# An antibody against a Parabacteroides transcriptional regulator

The target is a helix-turn-helix transcriptional regulator from Parabacteroides, possibly just one domain of it.

Target sequence: MDMGIRFYNVEFYNARKGDVIFYIEDQPQQVLKQEHRSLILWMLDIIKDKYPGAYKRGCELYANRARNIPFYEFTIVKRFIRCNFGEQDELSYDIDEKGNFCFEDVRCPLRGGFCDDEGIICKPRLSTQLTQREMQVFRLIVSGFDAAEIAGVLCISTLTVNRHRENIKAKIKVRTVGQMVNYWNKNKFK

The binder is an antibody Fv, numbered sequentially along each chain.

Starting design: VH: EVQLLESGGGLVQPGGSLRLSCAASGFKFDLFGMSWVRQAPGKGLEWVSAIPHKGKKQYYADSVKGRFTISRDNSKNTLYLQMNSLRAEDTAVYYCARSNEDRDGTFDLWGRGTLVTVSS VL: QSVLTQPPSVSAAPGQKVTISCSGSSSSFVWDFVSWYQQLPGTAPKLLIYDAELRPSGIPDRFSGSKSGTSATLGITGLQTGDEADYYCGTLDSGSQYLVFGGGTKLTVL

In silico complex, binder last:
């Protein structure tokens, strides 16, 4: 069930007729469609894990589409992209070389006032709560296991371990594994 | 059936007060931002007030700021507009409108409206 | 109407095409924030177009929208007598964050 897929150096922009255009590094541009299952599911997992407020709001807001799961999930991810990425003139990737979301100042006229979803879907708040899986990964890192060993123990891919490690770093606001270990010891996790 | 139904309009003298209600049915009211939009007889549309789905902030047109108060009771699926210090220029049909799920500030569901007449 | 200007009326025959213009200032139509509403006689407005060219579910594709600079256009093809109505454009005033509407255009189907 763990696909082990990672997307990096991805750029999005909002196009005419409400489409989202994306490209990955130097590959040709594509229109985001509900059939882009790997990218949609990968993004949806990150939104759920790091931005649970945005995830919950998107799931509730578009629940009338839930009879068609691919379309439902596509709609949630597309809304997240349109609200947080998508200026064509951006010089940096929206998903960087480490797979992190780099939110940009979208020129939406509703930001700063009228928008019902500012601070929820738009400019979403990063969760400070680690998930159960993130805690499992964190505990094994502190115990000196490398990514391949953790992948074996948890029956997931090394790419998924790396995703969890980067999520943990973002949530506890550190940049290195050594800083993760220091944070664990300072906070006396069990 | 998805609908909005306004009530509470009527004839009132200048300086008077009215409270408008808008009953929502057929959709999850607490997921949507709501607005009041008015239309004076023979005239165009004018946005009046808005309130987000959680009700934590309120927005008003300058013409009504300080005199009108928007509120909502999500447990009763009802939107309200308290109108105080009414003036002749407030005479209009008042529409309850639901924000479009894809773009706040556009309205994909409207009530039938309720007439407010301010006259001596 | 201070911000958005629409022609007061347009007319065309059944089956024809008509366009309705909406002109704003340089502070209007930020990020393609243009909407169009149809108001049939004696009824509430109905959203036809948002974000300059997007149609809500249930709006037929003979209604189309476009924007160029400070001007927006609603296009209606295959005119029907039931299209006879008032049409309003709407936008956000970037300075005040308030919604504004055009003065309306009466469409007559002859």
């Amino acid at each position: 069930m763990d696909m082990g897929i990672r997307f990096y150096n991805v750029e999005f922009y909002n196009a005419r007729k409400g489409d989202v255009i994306f490209y990955i590094e130097d590959q040709p541009q594509q229109v985001l469609k509900q059939e882009h299952r790997s990218l949609i599911l990968w993004m949806l997992d990150i939104i759920k894990d790091k931005y649970p407020g945005a995830y919950k709001r998107g799931c509730e807001l578009y629940a009338n589409r839930a009879r068609n799961i691919p379309f439902y999930e596509f709609t949630i991810v597309k809304r997240f992209i349109r609200c947080n990425f998508g200026e064509q003139d951006e010089l940096s990737y929206d998903i960087d070389e480490k797979g992190n979301f780099c939110f940009e100042d979208v020129r939406c006229p509703l930001r700063g006032g009228f928008c019902d979803d500012e601070g929820i879907i738009c400019k979403p708040r990063l969760s400070t709560q680690l998930t159960q899986r993130e805690m499992q990964v964190f505990r094994l890192i502190v115990s000196g296991f490398d990514a391949a060993e953790i992948a074996g123990v948890l029956c997931i891919s090394t790419l998924t371990v790396n995703r969890h490690r980067e999520n943990i770093k973002a949530k506890i606001k550190v940049r290195t594994v050594g800083q993760m270990v220091n944070y664990w010891n300072k906070n006396k996790f069990k | 059936e998805v609908q909005l139904l306004e009530s509470g309009g009527g004839l009132v003298q200048p300086g008077g007060s009215l409270r408008l209600s808008c009953a929502a049915s057929g959709f999850k009211f607490d997921l949507f931002g709501m607005s009041w939009v008015r239309q004076a007889p023979g005239k165009g549309l004018e946005w009046v007030s808005a309130i987000p789905h959680k009700g934590k902030k309120q927005y008003y047109a300058d013409s009504v700021k300080g005199r009108f108060t928007i509120s909502r009771d999500n447990s009763k699926n009802t939107l309200y507009l308290q109108m105080n210090s009414l003036r002749a220029e407030d005479t209009a049909v008042y529409y309850c409108a639901r924000s479009n799920e894809d773009r706040d500030g556009t309205f994909d569901l409207w009530g039938r409206g309720t007439l407010v007449t301010v006259s001596s | 109407q201070s911000v958005l200007t629409q022609p007061p009326s347009v007319s065309a025959a059944p089956g024809q095409k008509v366009t309705i213009s909406c002109s704003g200032s340089s502070s209007s139509f930020v990020w393609d924030f243009v909407s169009w509403y149809q108001q049939l006689p004696g009824t509430a407005p109905k959203l036809l177009i948002y974000d300059a060219e997007l149609r809500p579910s249930g709006i037929p594709d003979r209604f189309s929208g476009s924007k160029s600079g400070t001007s927006a256009t609603l296009g209606i093809t295959g005119l029907q007598t039931g299209d006879e109505a008032d049409y309003y454009c709407g936008t956000l005033d970037s300075g005040s964050q308030y919604l504004v509407f055009g003065g309306g255009t009466k469409l007559t189907v002859l």

The target's site spans helical residues from Arg57 to Arg82, a loop running through Pro109, Phe114 and Asp116, and a patch around Lys17. All structures and binding effects here are computed, not measured. Each variant is compared with the reference, the best design so far.

## The heavy-chain loops

Variant 1 combines heavy P52K, Y59H, E101W and R103Q. Pro52 grazes the target's Asp116, Tyr59 meets Gly113 and Phe114, Glu101 salt-bridges Arg65, and Arg103 sits near the like-charged Arg82. Is this a neutral change for binding?

Result: No, it is predicted to be highly detrimental. No reliable binding geometry emerges, so any relief of repulsion at Arg82 is apparently outweighed.

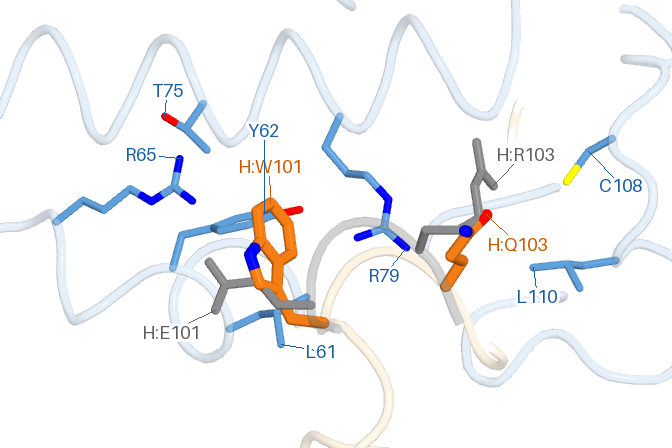
Heavy E101W and R103Q overlaid on the earlier pose near Arg65 and Arg79, with old side chains gray, new ones orange and target residues blue. Only one of the repeated predictions is pictured each time, with dashes for its possible hydrogen bonds; a bond that most other predictions lack is treated as absent in the text.

Variant 2 makes heavy G33Y, P52F and E101W, plus light E53W. Besides Pro52 and Glu101, it replaces Gly33, whose backbone hydrogen-bonds to the target's Asp116, and Glu53, which touches Arg16 and Lys17. Would you expect these aromatics to help engagement?

Result: No, they should hinder it greatly. The model cannot place the antibody with confidence; so much added bulk may crowd the interface.

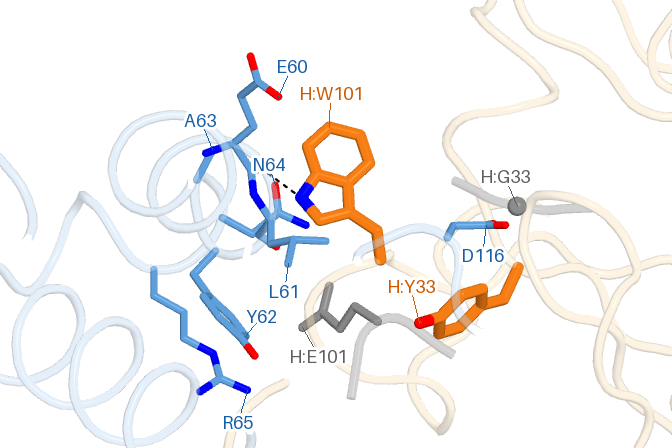
Heavy E101W and G33Y with target Leu61, Tyr62, Arg65 and Asp116.

## Around Asp116 and Pro109

Variant 3 is heavy H53N alone. His53 rests against the target's Arg57 and Asp116, hydrogen-bonding to the latter through both side chain and backbone. With asparagine here, would the antibody hold on more firmly?

Result: No, far less firmly in the prediction, with no dependable pose. Asparagine can hydrogen-bond, but probably cannot match the ring's reach and flat surface.

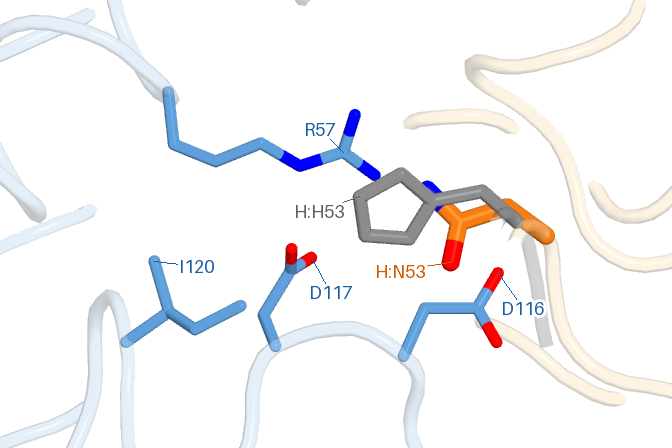
Heavy H53N with target Arg57 and Asp116.

Variant 4 joins heavy H53R to light W31A, E53D and L99F. Alongside the His53 and Glu53 contacts, Trp31 covers the target's Arg107 to Pro109, and Leu99 touches Phe114. Is this combination neutral?

Result: No, the computed loss is large, and the pose is uncertain. Arginine could pair with Asp116 but may repel Arg57, while alanine gives up tryptophan's broad surface.

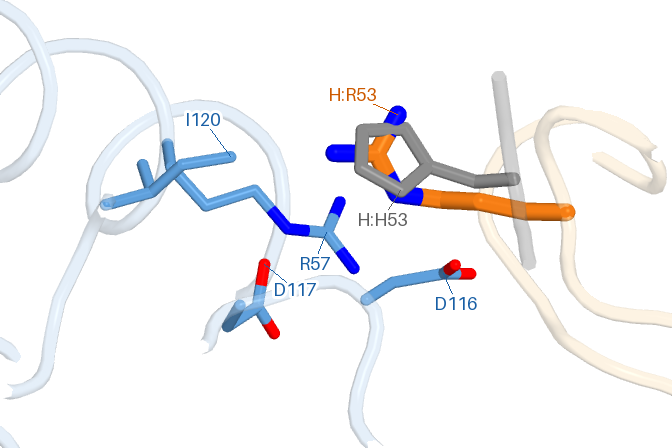
Heavy H53R with target Arg57, Asp116 and Asp117.

Variant 5 brings heavy P52I and D102E with light V30I and F33I. Pro52 skims the target's Asp116, Asp102 hydrogen-bonds to Tyr62, Val30 touches Pro109, and Phe33 lies across Pro109 and Leu110. Should these swaps help?

Result: No, they are expected to hinder binding severely. Heavy Ile52 meets Asp116, and Glu102 trades the Tyr62 bond for a salt bridge to Arg65. Both light isoleucines touch Pro109, but Ile33 misses Leu110. Those losses may matter more than the new contacts.

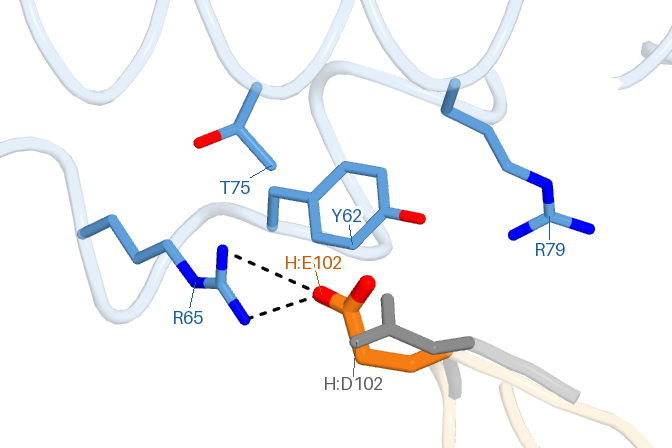
Heavy D102E with target Tyr62 and Arg65.

Variant 6 is heavy H53E, at the histidine lying against the target's Arg57 and Asp116. Would glutamate give a firmer hold?

Result: No, the modelled hold is much weaker, and no convincing pose appears. Repulsion from Asp116 may contribute, but neutral asparagine also fares badly, suggesting that histidine's shape matters.

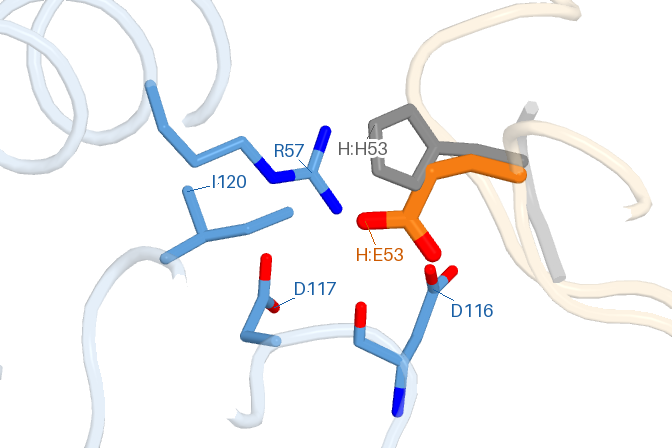
Heavy H53E overlaid on the earlier pose, with target Arg57, Asp116 and Asp117.

## CDR-H3 and the Tyr62 surface

Variant 7 carries heavy Y59R, E101D and D102N with light F33Y. Tyr59 hydrogen-bonds to the target's Gly113 backbone, Glu101 and Asp102 engage Arg65 and Tyr62 respectively, and Phe33 covers Pro109 and Leu110. Are these mostly conservative swaps neutral?

Result: No, they are predicted to be very damaging, leaving the placement unresolved. Shortening one acid and neutralizing its neighbor may spoil the polar fit, though neither swap is isolated.

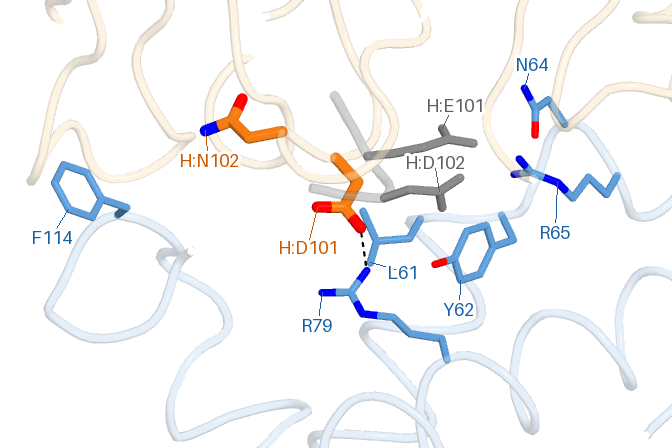
Heavy E101D and D102N with target Tyr62, Arg65 and Arg79.

Variant 8 is heavy D102L alone, replacing the aspartate that hydrogen-bonds to the target's Tyr62. Would you expect leucine to help beside an aromatic ring?

Result: No, it should hinder engagement greatly, and no trustworthy pose is found. Leucine cannot accept that hydrogen bond; the glutamate and asparagine variants hint that length and charge matter too.

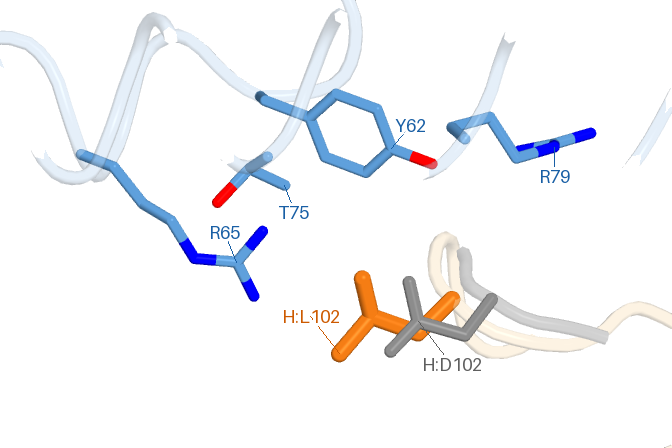
Heavy D102L with target Tyr62, Arg65 and Arg79.

Variant 9 combines heavy P52S and D104P with light V30G and L54I. Pro52 brushes the target's Asp116, while Asp104 hydrogen-bonds to its backbone despite the negative charges of Asp116 and Asp117. Val30 touches Pro109, and Leu54 touches Lys17 and Gly18. Would the antibody hold more firmly?

Result: No, about as firmly by prediction, so the swaps are not kept. Heavy Pro104 sheds both bond and repulsion and meets Leu110. Light Gly30 loses Pro109, while light Asp51 gains a salt bridge to Arg82. Heavy Ser52 and light Ile54 behave like their predecessors. Gains and losses plausibly cancel.

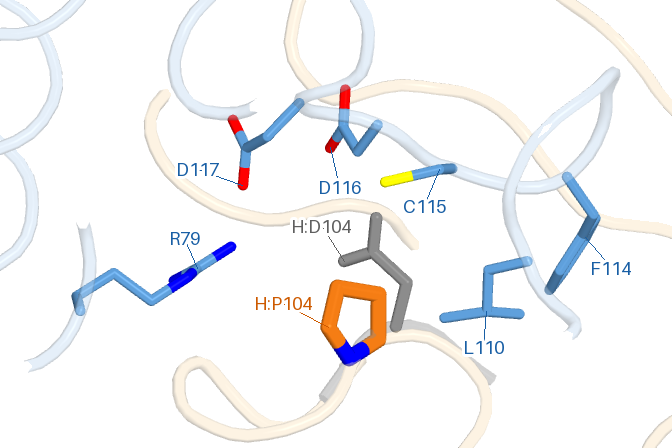
Heavy D104P with target Leu110, Asp116 and Asp117.

Variant 10 makes heavy Y59L and D102T with light F33R and E53K. The old residues contact the target's Gly113, Tyr62, Pro109 and Lys17, respectively. Is this set neutral?

Result: No, it is computed to be strongly detrimental, with no settled pose. Light Lys53 may be repelled by Arg16 and Lys17, and light Arg33 seems ill suited to a nonpolar patch.

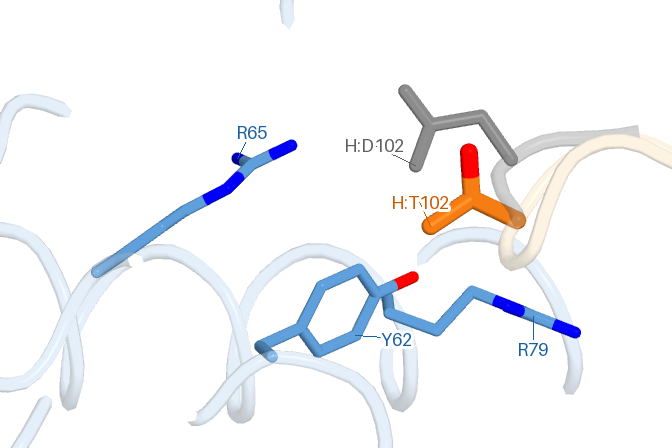
Heavy D102T overlaid on the earlier pose, with target Tyr62, Arg65 and Arg79.

## The Leu61 helix and the Phe114 loop

Variant 11 is heavy L31V. Leu31 leans on the target's Glu60, and its backbone hydrogen-bonds to Arg57. Should a shorter side chain help?

Result: Yes, it should help, and this becomes the reference. Val31 keeps those contacts and adds Leu61, while heavy Pro52 settles against Asp116. The compact, branched side chain probably allows a closer fit.

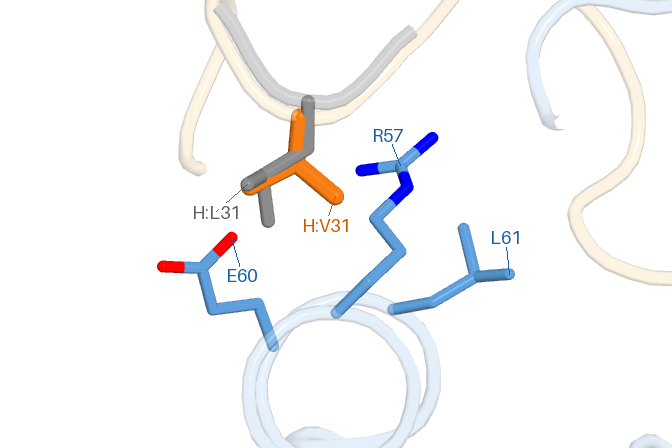
Heavy L31V with target Arg57, Glu60 and Leu61.

Variant 12 adds heavy V31M, P52R and H53R with light L99Y. Val31 touches the target's Glu60 and Leu61, Pro52 and His53 meet Asp116, and Leu99 contacts Phe114. Would these larger residues hold more firmly?

Result: No, far less firmly in the model, which finds no clear placement. Losing His53 could suffice, and adjacent arginines may also repel Arg57.

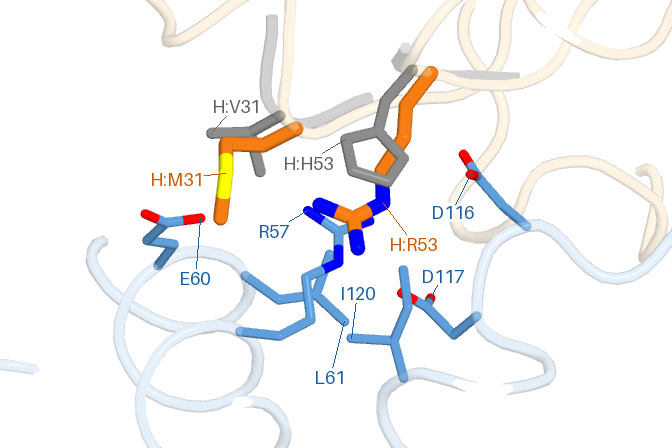
Heavy H53R and V31M overlaid on the earlier pose, with target Arg57, Leu61 and Asp116.

Variant 13 tries heavy V31G, D102L and G105A with light L92R. Val31 rests on the target's Leu61, Asp102 now engages both Tyr62 and Arg65, Gly105 grazes Phe114, and Leu92 covers Pro109 and Leu110. Is the change neutral?

Result: No, predicted binding falls sharply and the pose is unreliable. D102L is damaging alone, so little can be inferred about its companions.

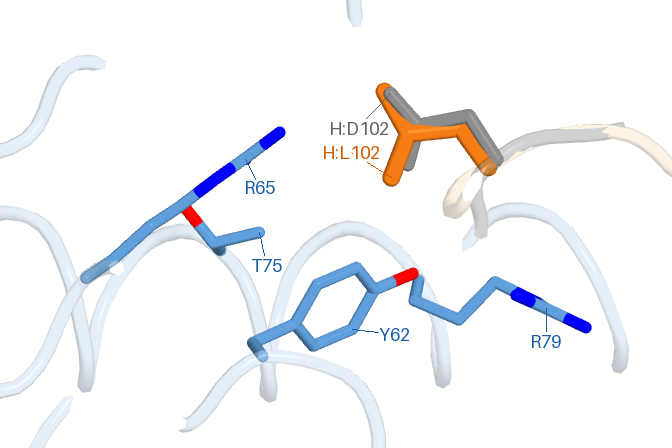
Heavy D102L with target Tyr62, Arg65 and Thr75.

Variant 14 combines heavy E101P and G105W with light E53D and L54I. Glu101 contacts the target's Leu61, Tyr62, Asn64, Arg65 and Arg79, while Gly105 skims Phe114. Glu53 salt-bridges Arg16, and both it and Leu54 touch Lys17. Would you expect these swaps to help?

Result: Yes, they should help, and all are kept. Heavy Pro101 retains only Leu61 and the backbone bond to Arg79, but Trp105 lies against Leu110 and hydrogen-bonds to the Phe114 backbone. Light Asp53 keeps Lys17 and loses Arg16, Ile54 reaches Gly18, and Asp51 pairs with Arg82. Heavy Gly33 loses its Asp116 bond. Tryptophan may fill empty space while proline stiffens the loop, but no swap can claim sole credit.

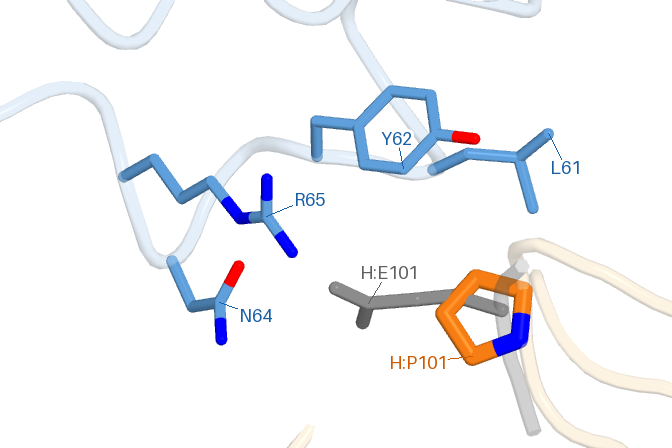
Heavy E101P with target Leu61, Tyr62, Asn64 and Arg65.

## What this target wants

The best design is variant 14, which includes heavy L31V. It is predicted to bind far better than the start, with a confidently modelled interface.

Final design: VH: EVQLLESGGGLVQPGGSLRLSCAASGFKFDVFGMSWVRQAPGKGLEWVSAIPHKGKKQYYADSVKGRFTISRDNSKNTLYLQMNSLRAEDTAVYYCARSNPDRDWTFDLWGRGTLVTVSS VL: QSVLTQPPSVSAAPGQKVTISCSGSSSSFVWDFVSWYQQLPGTAPKLLIYDADIRPSGIPDRFSGSKSGTSATLGITGLQTGDEADYYCGTLDSGSQYLVFGGGTKLTVL

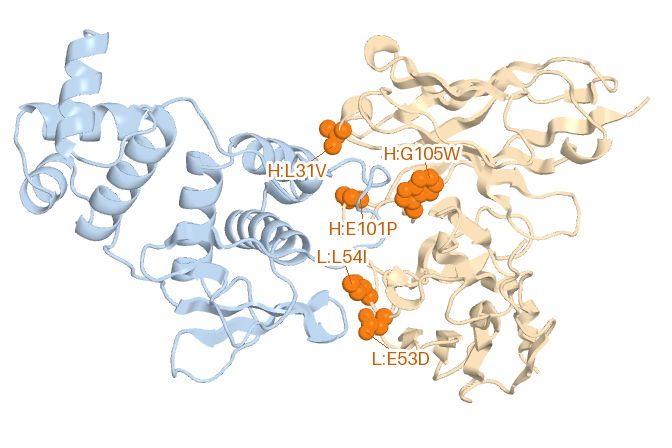
The final complex, target pale blue and binder pale orange, with side chains that differ from the start as orange spheres.

The predictions favor histidine at heavy 53 against the target's Arg57 and Asp116, aspartate at heavy 102 for Tyr62, and compact valine at heavy 31 beside Leu61. Single swaps support these choices.

Less directly, they favor heavy Pro101 and Trp105 together with light Asp53 and Ile54. Heavy Tyr59 serves Gly113 and Phe114, nonpolar light Phe33 and Leu92 cover Pro109 and Leu110, and acidic light Asp51 complements Arg82.

They argue against replacing heavy His53 or Asp102 and, more tentatively, against adding bulk at heavy 52 or positive charge near the target's basic residues. A new salt bridge alone does not ensure better predicted binding.